The starting design was a 93-residue helical minibinder, and the model could not place it on its target with any confidence. That target was a response regulatory domain-containing protein from a Candidatus Lokiarchaeota archaeon, possibly just one domain of it. All structures and binding outcomes here came from prediction, and none was measured.

Target sequence: MVSIFIVEDDLSLQKLYEMMISTFGFKVVGKANNGKEAIEMYNALNNKPNVILMDHRMPVQNGLDTALILLKLKKPPKIIFTSADISIRSRALAIGGLTFLEKPFTVRALHNEIIKALAKS

Starting binder sequence: SEEVEEVAERIKRLVERIVERFRDLDAEDRDRVFDRLAEIYYDVENQPSEERLEKFERIEEALEEILENPEDNPVEALIDVLEDYIAELRRSQ

Folding the sequences together gives this model.
Amino acid sequence: MVSIFIVEDDLSLQKLYEMMISTFGFKVVGKANNGKEAIEMYNALNNKPNVILMDHRMPVQNGLDTALILLKLKKPPKIIFTSADISIRSRALAIGGLTFLEKPFTVRALHNEIIKALAKS
Amino acid sequence: SEEVEEVAERIKRLVERIVERFRDLDAEDRDRVFDRLAEIYYDVENQPSEERLEKFERIEEALEEILENPEDNPVEALIDVLEDYIAELRRSQ
Repeated sequence: MVSIFIVEDDLSLQKLYEMMISTFGFKVVGKANNGKEAIEMYNALNNKPNVILMDHRMPVQNGLDTALILLKLKKPPKIIFTSADISIRSRALAIGGLTFLEKPFTVRALHNEIIKALAKS
Repeated sequence: SEEVEEVAERIKRLVERIVERFRDLDAEDRDRVFDRLAEIYYDVENQPSEERLEKFERIEEALEEILENPEDNPVEALIDVLEDYIAELRRSQ
């Protein structure tokens, strides 16, 4: 079963993304409201998620800084970076190990991006 | 500002209920419906303002009608209703 961890500060968007993901037959195993919380929760999960859906603009710690920390792990997660600000796309892709999904995105686009992220090794 | 934020919150909850009500659609119909619901959800989340209050109230009414008459809203009728309100949201730009 594909497992997803959502990092998004807006609780309503978290619910929307969880609903979209459930329609794919995937499971949401965690939800964090900012990057610091995301790192703490990720480290606490016994079974690490297959994919992290990571928003950029968040209080406390933004998505890019959070992704950089997580990608330094011995077995880093697959990260889909989301943002309404297309200007950060080049920075996100330059980091490597990330994919990028512009908000607003379709149900089909999210599904395809998750599959693409899982195919990367 | 309080009033528009309250309407936006009610719209988001209506979208959640519609997703739950129509969760048994086949994949193609599901994607078509949920793409439009996600667009509405995103728009009310990111652009709540007093000048959009009347449009949000109309969206709220349309979503309530869908929930009140679920047996009367086959997929194509549901899509048509959602598309009408998406067009109205975009027109306000």

Each trial made one or more mutations in the best design so far, called the reference, and was compared with it.

## Trial 1: position 19

Changing V to A at position 19 gave better predicted binding than the start. The binder now settled into a definite pose, with A19, in its first helix, resting against the target's M19. Alanine is smaller than valine and favors helices more, so it may have let the helix approach more closely. This variant became the reference.

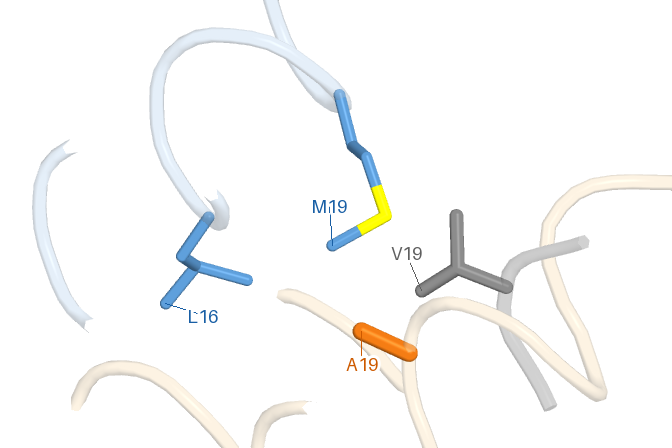
V to A at position 19 beside target L16 and M19, with the old side chain gray, the new one orange and the target's residues blue. Only one of the repeated predictions is pictured each time, with dashes for its possible hydrogen bonds; the description keeps to bonds found in a majority of the models.

## Trial 2: positions 38 and 42

Introducing A to N at position 38 and Y to L at position 42 sharply decreased predicted affinity. In the reference's second helix, A38 had grazed target L16, M20, P104 and F105, while Y42 lay against A84, K103 and P104. The variant could not be placed reliably. Either the amide in a largely hydrophobic patch or the loss of the ring could have been responsible, and both mutations were dropped.

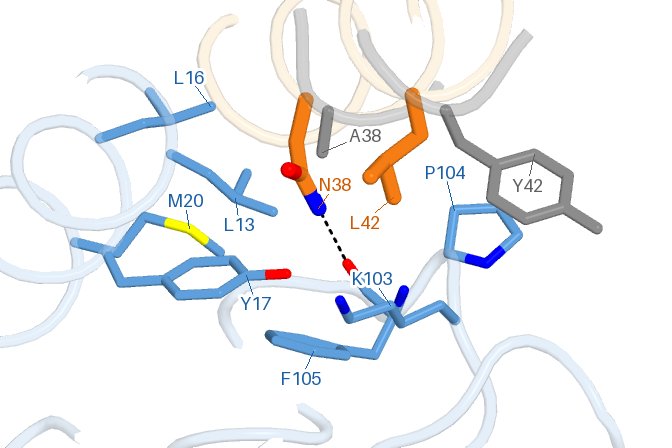
A to N at position 38 and Y to L at position 42, with target L13, L16, Y17, M20, K103, P104 and F105.

## Trial 3: positions 31 and 38

For D to K at position 31 with A to D at position 38, the computed verdict was strongly unfavorable. D31, in the second helix, had touched target V107, but the variant had no dependable pose. Burying a carboxylate among the hydrophobic residues around position 38 would be costly, although the charge reversal at 31 may also have contributed. Neither was kept.

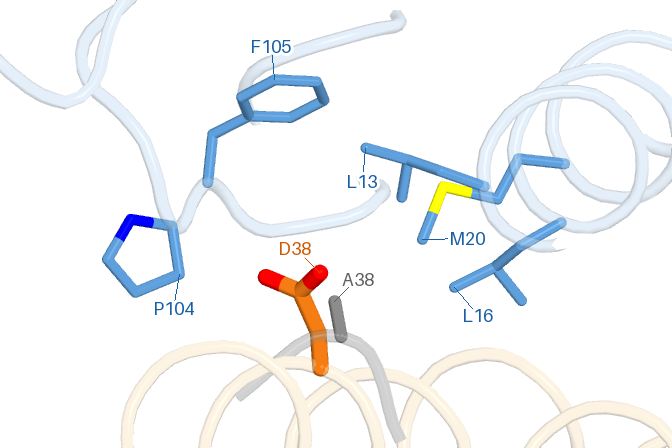
A to D at position 38, laid onto the earlier design's pose, with target L13, L16, M20, P104 and F105.

## Trial 4: position 30

With R to Y at position 30, predicted affinity sank far below the reference. R30, in the second helix, had leaned on target T23, and with tyrosine the binder's placement became uncertain. A rigid ring may have been unable to follow the path of the long, flexible arginine. R30 stayed.

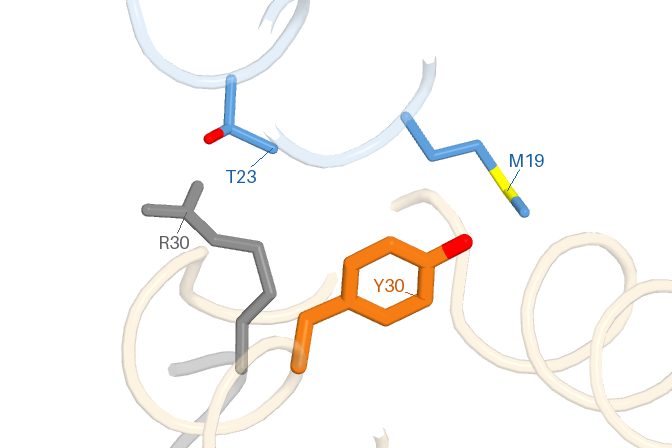
R to Y at position 30, laid onto the earlier design's pose, near target M19 and T23.

## Trial 5: position 16

The variant with E to Q at position 16 was predicted to bind worse. E16, in the first helix, had lain against target K15 and formed a salt bridge with it. Q16 touched K15 and S12 but, being neutral, could not form that bridge. It probably gave up the charge pairing while offering little nonpolar surface in exchange, and it was discarded.

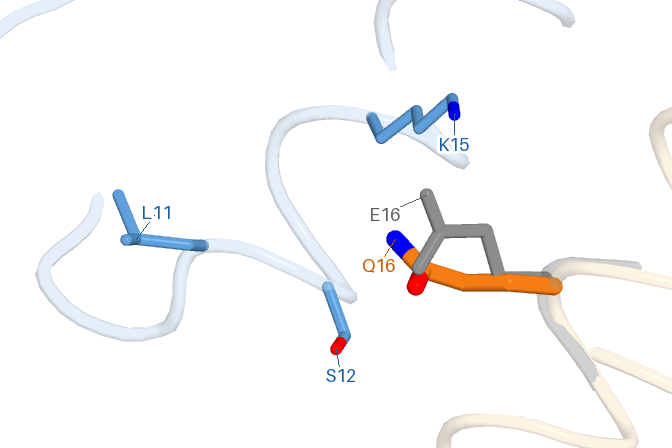
E to Q at position 16, with target L11, S12 and K15.

## Trial 6: position 19

Substituting A to G at position 19 greatly lowered the modelled affinity. The methyl group that had met target M19 was gone, and so was the well-defined pose. Glycine also tends to destabilize helices. Together with the first trial, this suggested a narrow preference: valine offered too much side chain and glycine too little. A19 was retained.

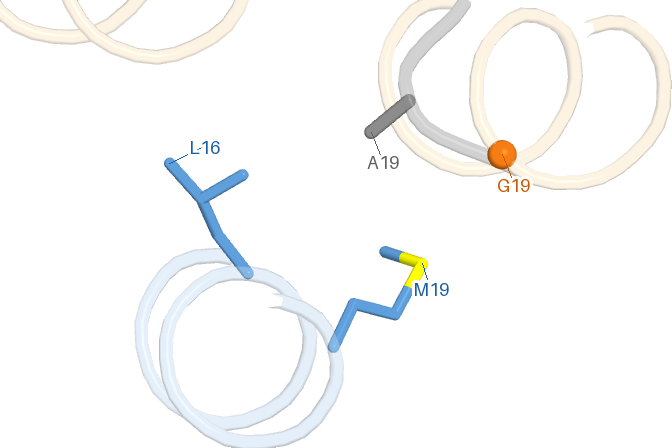
A to G at position 19, laid onto the earlier design's pose, near target L16 and M19.

## Trial 7: position 35

The prediction for D to Y at position 35 was strongly unfavorable. D35, in the second helix, had sat against target T106 and hydrogen-bonded to the backbone of V107. The tyrosine variant found no reliable position. A short side chain can accept a hydrogen bond from a nearby backbone NH, a geometry that the bulky ring probably could not reproduce. D35 stayed.

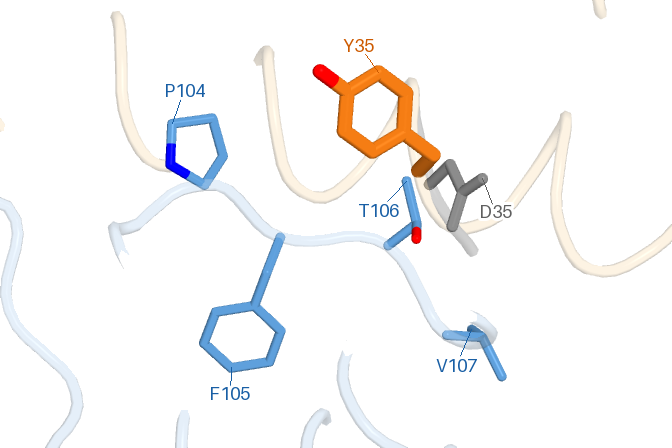
D to Y at position 35, with target P104, F105, T106 and V107.

## Trial 8: position 31

After D to F at position 31, computed affinity fell below the reference. D31 had contacted target V107, so a hydrophobic replacement might have seemed a natural match. Yet the model lost confidence in the pose, leaving no trustworthy new contacts to explain the result. The mutation was set aside.

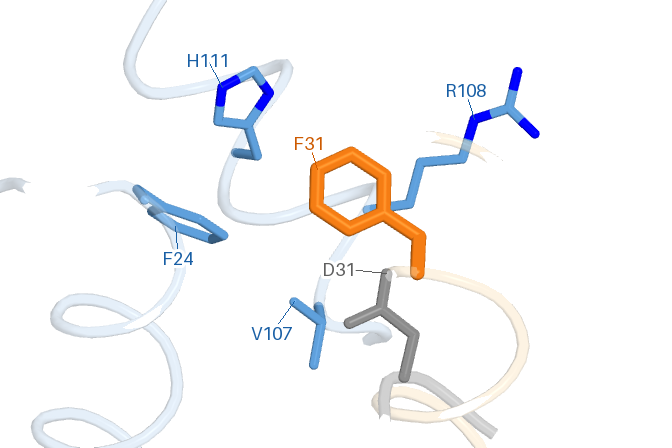
D to F at position 31, with target F24, V107, R108 and H111.

## Trial 9: position 34

Binding was predicted to be far worse with F to I at position 34. From the second helix, F34 had spanned target M19, M20 and V107, and without it no clear pose emerged. Methionines fit well against aromatic faces, and the shorter, branched isoleucine probably could not cover the same surface. Hydrophobicity alone appeared insufficient, and F34 remained.

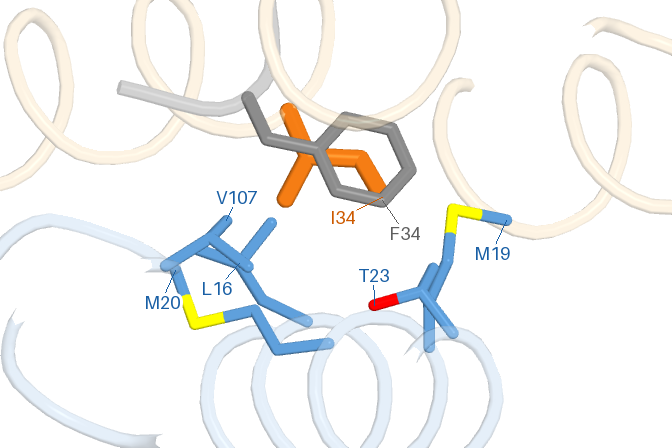
F to I at position 34, with target L16, M19, M20, T23 and V107.

## Trial 10: position 41

Introducing Y to A at position 41 increased predicted affinity. Y41, in the second helix, had touched target D10 and L13 and hydrogen-bonded to D10. A41 kept only the L13 contact, while binder F34 gained one with target L16. Removing the ring may have let the helix seat better, outweighing the lost hydrogen bond. This became the reference.

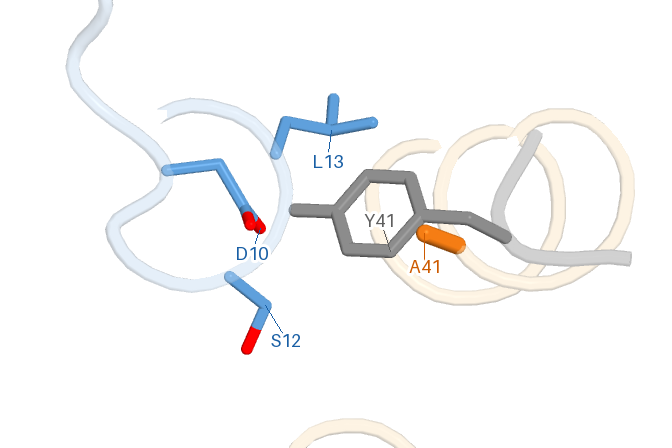
Y to A at position 41, with target D10, S12 and L13.

## Trial 11: positions 13 and 30

For R to N at position 13 with R to K at position 30, the modelled verdict was strongly unfavorable. R13, in the first helix, had only brushed target S12, while R30 rested on T23. The variant's pose was uncertain. Lysine preserves charge but lacks arginine's flat guanidinium group, and asparagine is a poor helix former, so either could have mattered. Both were dropped.

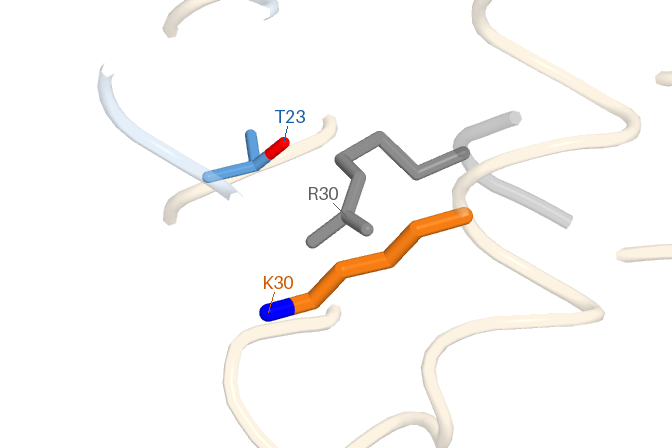
R to K at position 30, near target T23.

## Trial 12: positions 23 and 38

With R to K at position 23 and A to H at position 38, predicted affinity rose above the reference. In the binder's loop, R23 had skimmed target M19, whereas K23 made no consistent contact. Binder E20 also lost touch with M19.

A38 had only just reached its neighbors, but H38 fitted against target L16, Y17, M20, P104 and F105, hydrogen-bonding to Y17 and the backbone of F105. A ring that both fills a hollow and satisfies its polar groups was the likelier source of the gain, though it was not tested alone. Both mutations were carried forward.

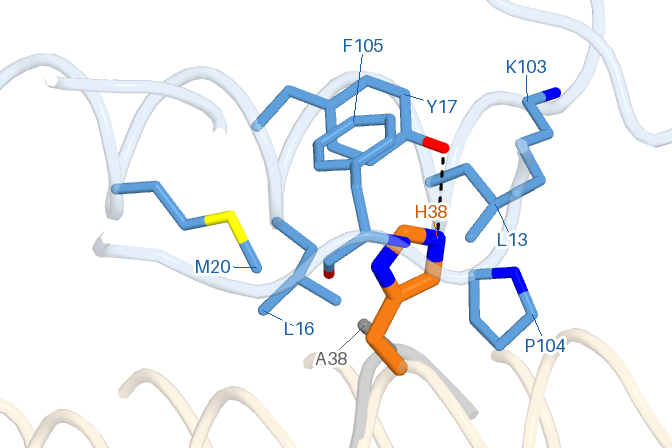
A to H at position 38, with target L13, L16, Y17, M20, K103, P104 and F105.

## Trial 13: position 16

The variant with E to I at position 16 was predicted to bind better. E16 had hydrogen-bonded to target S12 and formed a salt bridge with K15. I16 gave up both bonds but nestled against S12, K15 and L16, and binder E20 regained its contact with target M19. The salt bridge thus seemed dispensable when hydrophobic contact replaced it, something glutamine had been poorly suited to supply. This became the reference.

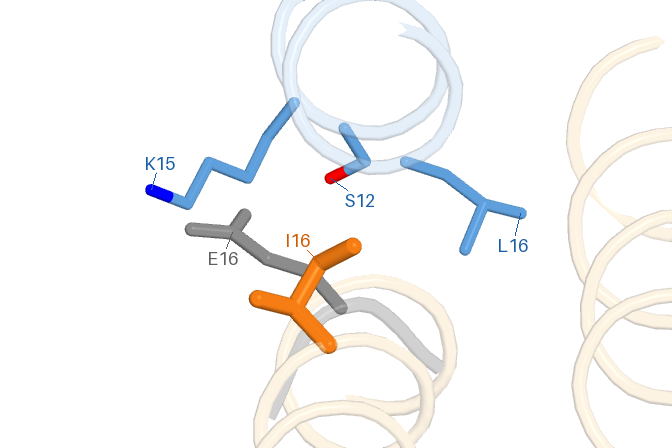
E to I at position 16, with target S12, K15 and L16.

## Trial 14: positions 42 and 71

Making Y to I at position 42 and E to P at position 71 raised the computed affinity. I42 kept the tyrosine's contacts with target K103 and P104 and exchanged A84 for L13, a good partner for an aliphatic side chain. Binder K12 lost contact with target S12, and binder E45 with target D10. Position 71, in a loop, had no lasting target contact before or after, but an indirect effect of proline could not be excluded. Both mutations entered the reference.

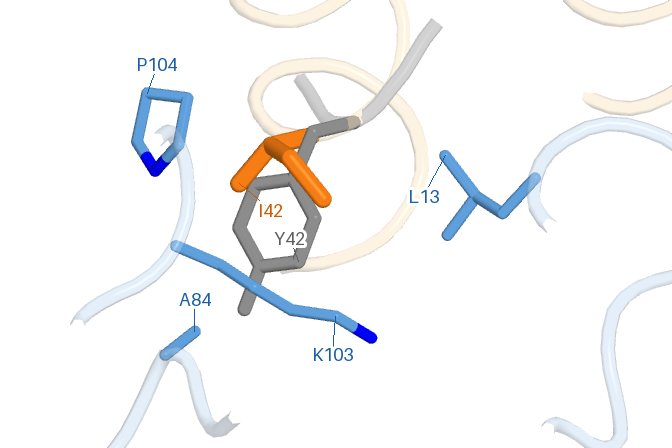
Y to I at position 42, with target L13, A84, K103 and P104.

## Trial 15: positions 12 and 37

The predicted verdict on K to M at position 12 with L to I at position 37 was strongly unfavorable. K12, in the first helix, had formed a salt bridge with target D10, whereas M12 touched S12 instead. I37, in the second helix, reached target L16, which L37 had not steadily done. Other contacts appeared too, but binder H38 lost target M20 and binder I42 lost target L13. Those losses and the missing bridge may have outweighed the gains. Neither mutation was kept.

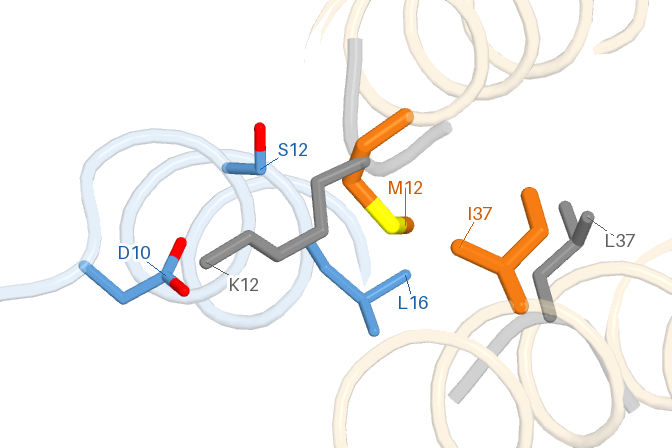
K to M at position 12 and L to I at position 37, with target D10, S12 and L16.

## Trial 16: positions 35 and 51

With D to N at position 35 and E to G at position 51, predicted affinity stayed about level. N35 preserved both the contact with target T106 and the hydrogen bond to the V107 backbone. Position 51, in the third helix, had no regular target contact either way. Length and hydrogen bonding therefore seemed to matter more at 35 than charge. The reference was unchanged.

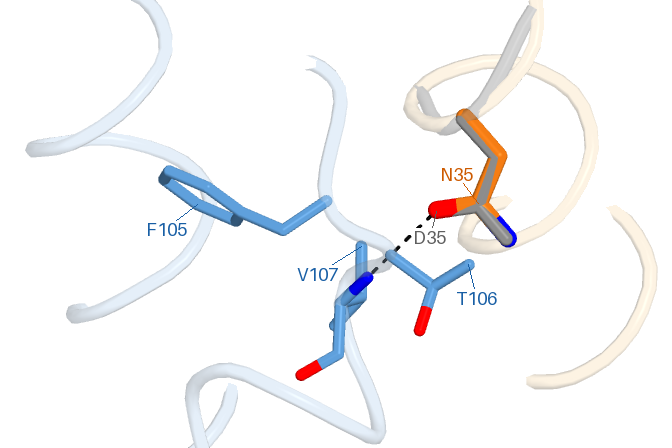
D to N at position 35, with target F105, T106 and V107.

## Trial 17: position 34

Binding was predicted to be about equivalent with F to Y at position 34. Y34 covered target M19, M20 and V107 just as F34 had. This supported the idea that the aromatic ring was what mattered, with the hydroxyl tolerated but adding little. The reference kept F34.

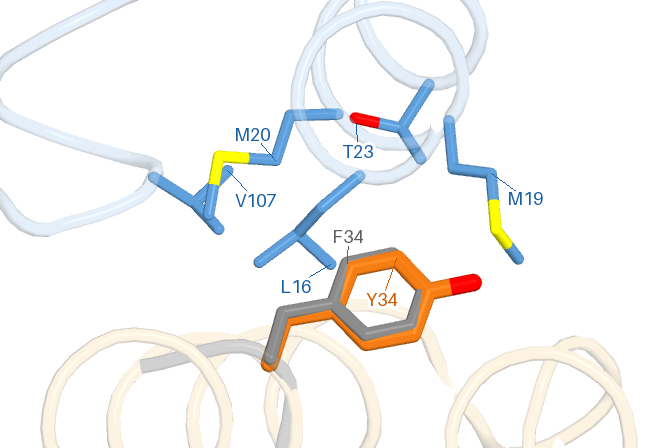
F to Y at position 34, with target L16, M19, M20, T23 and V107.

## Trial 18: positions 9 and 37

Introducing E to R at position 9 and L to W at position 37 greatly decreased predicted affinity. E9, in the first helix, had sat near the like-charged target D10, but R9 formed no stable contact in its place. W37 reached target L16 and M19, and binder F34 gained L16. Meanwhile binder I16 lost target S12 and L16, and binder K12 shifted its packing from target D10 to S12. The large indole may have displaced the first helix, though the mutations were not separated. Both were discarded.

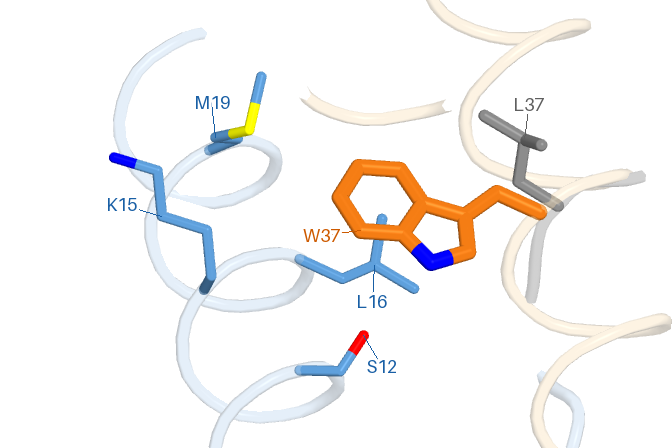
L to W at position 37, with target S12, K15, L16 and M19.

## Trial 19: positions 30 and 35

After R to N at position 30 and D to Q at position 35, modelled affinity dropped far below the reference. N30 lost target T23 and only grazed V107. Q35 still touched T106 but lost the hydrogen bond to the V107 backbone, perhaps because it was a carbon too long. Binder D31 took up bonds to the backbones of target V107 and R108, while binder K12 no longer lay against target D10. The pose appeared to have shifted, and neither mutation was kept.

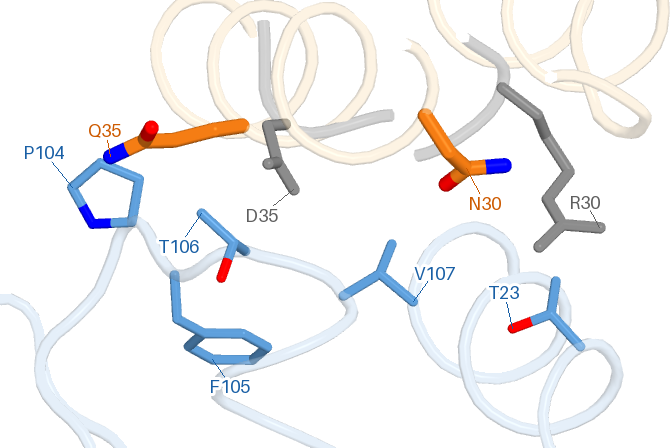
R to N at position 30 and D to Q at position 35, with target T23, P104, F105, T106 and V107.

## The final design

The best design came from trial 14. It had a confidently modelled interface and far better predicted binding than the start. It carried V to A at position 19, Y to A at 41, R to K at 23, A to H at 38, E to I at 16, Y to I at 42 and E to P at 71.

Final binder sequence: SEEVEEVAERIKRLVIRIAERFKDLDAEDRDRVFDRLHEIAIDVENQPSEERLEKFERIEEALEEILENPPDNPVEALIDVLEDYIAELRRSQ

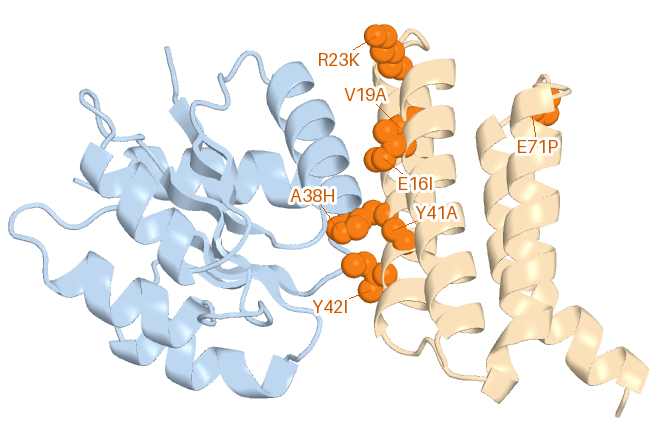
The whole final complex, with the target pale blue, the binder pale orange and the side chains that differ from the start as orange spheres.

## What this target wants

The predictions favored two binder helices covering the target's hydrophobic helical face and the neighboring K103 to V107 stretch. On the second helix, they favored an aromatic ring at 34 over target M19, M20 and V107, and a short hydrogen-bond acceptor, D or N, at 35 for the V107 backbone. The best design also had histidine at 38, bonding to target Y17 and the F105 backbone, a small residue at 41 and isoleucine at 42. No variant replacing R30 or D31 fared well.

On the first helix, the predictions favored a hydrophobic side chain at 16 and alanine at 19. Salt bridges from binder K12 to target D10 and from binder E20 to target K15 flanked them. Binder E9 and E45 remained near acidic target residues, and no trial showed a benefit from relieving that repulsion.

The predictions argued against glycine or valine at 19, isoleucine at 34, and bulky rings at 30, 31, 35 and 41. Less certainly, because these came in pairs of mutations, they disfavored N or D at 38, Q at 35, M at 12, and I or W at 37. New contacts were not enough in themselves: variants that added them at 37 while loosening established contacts elsewhere were predicted to bind far worse.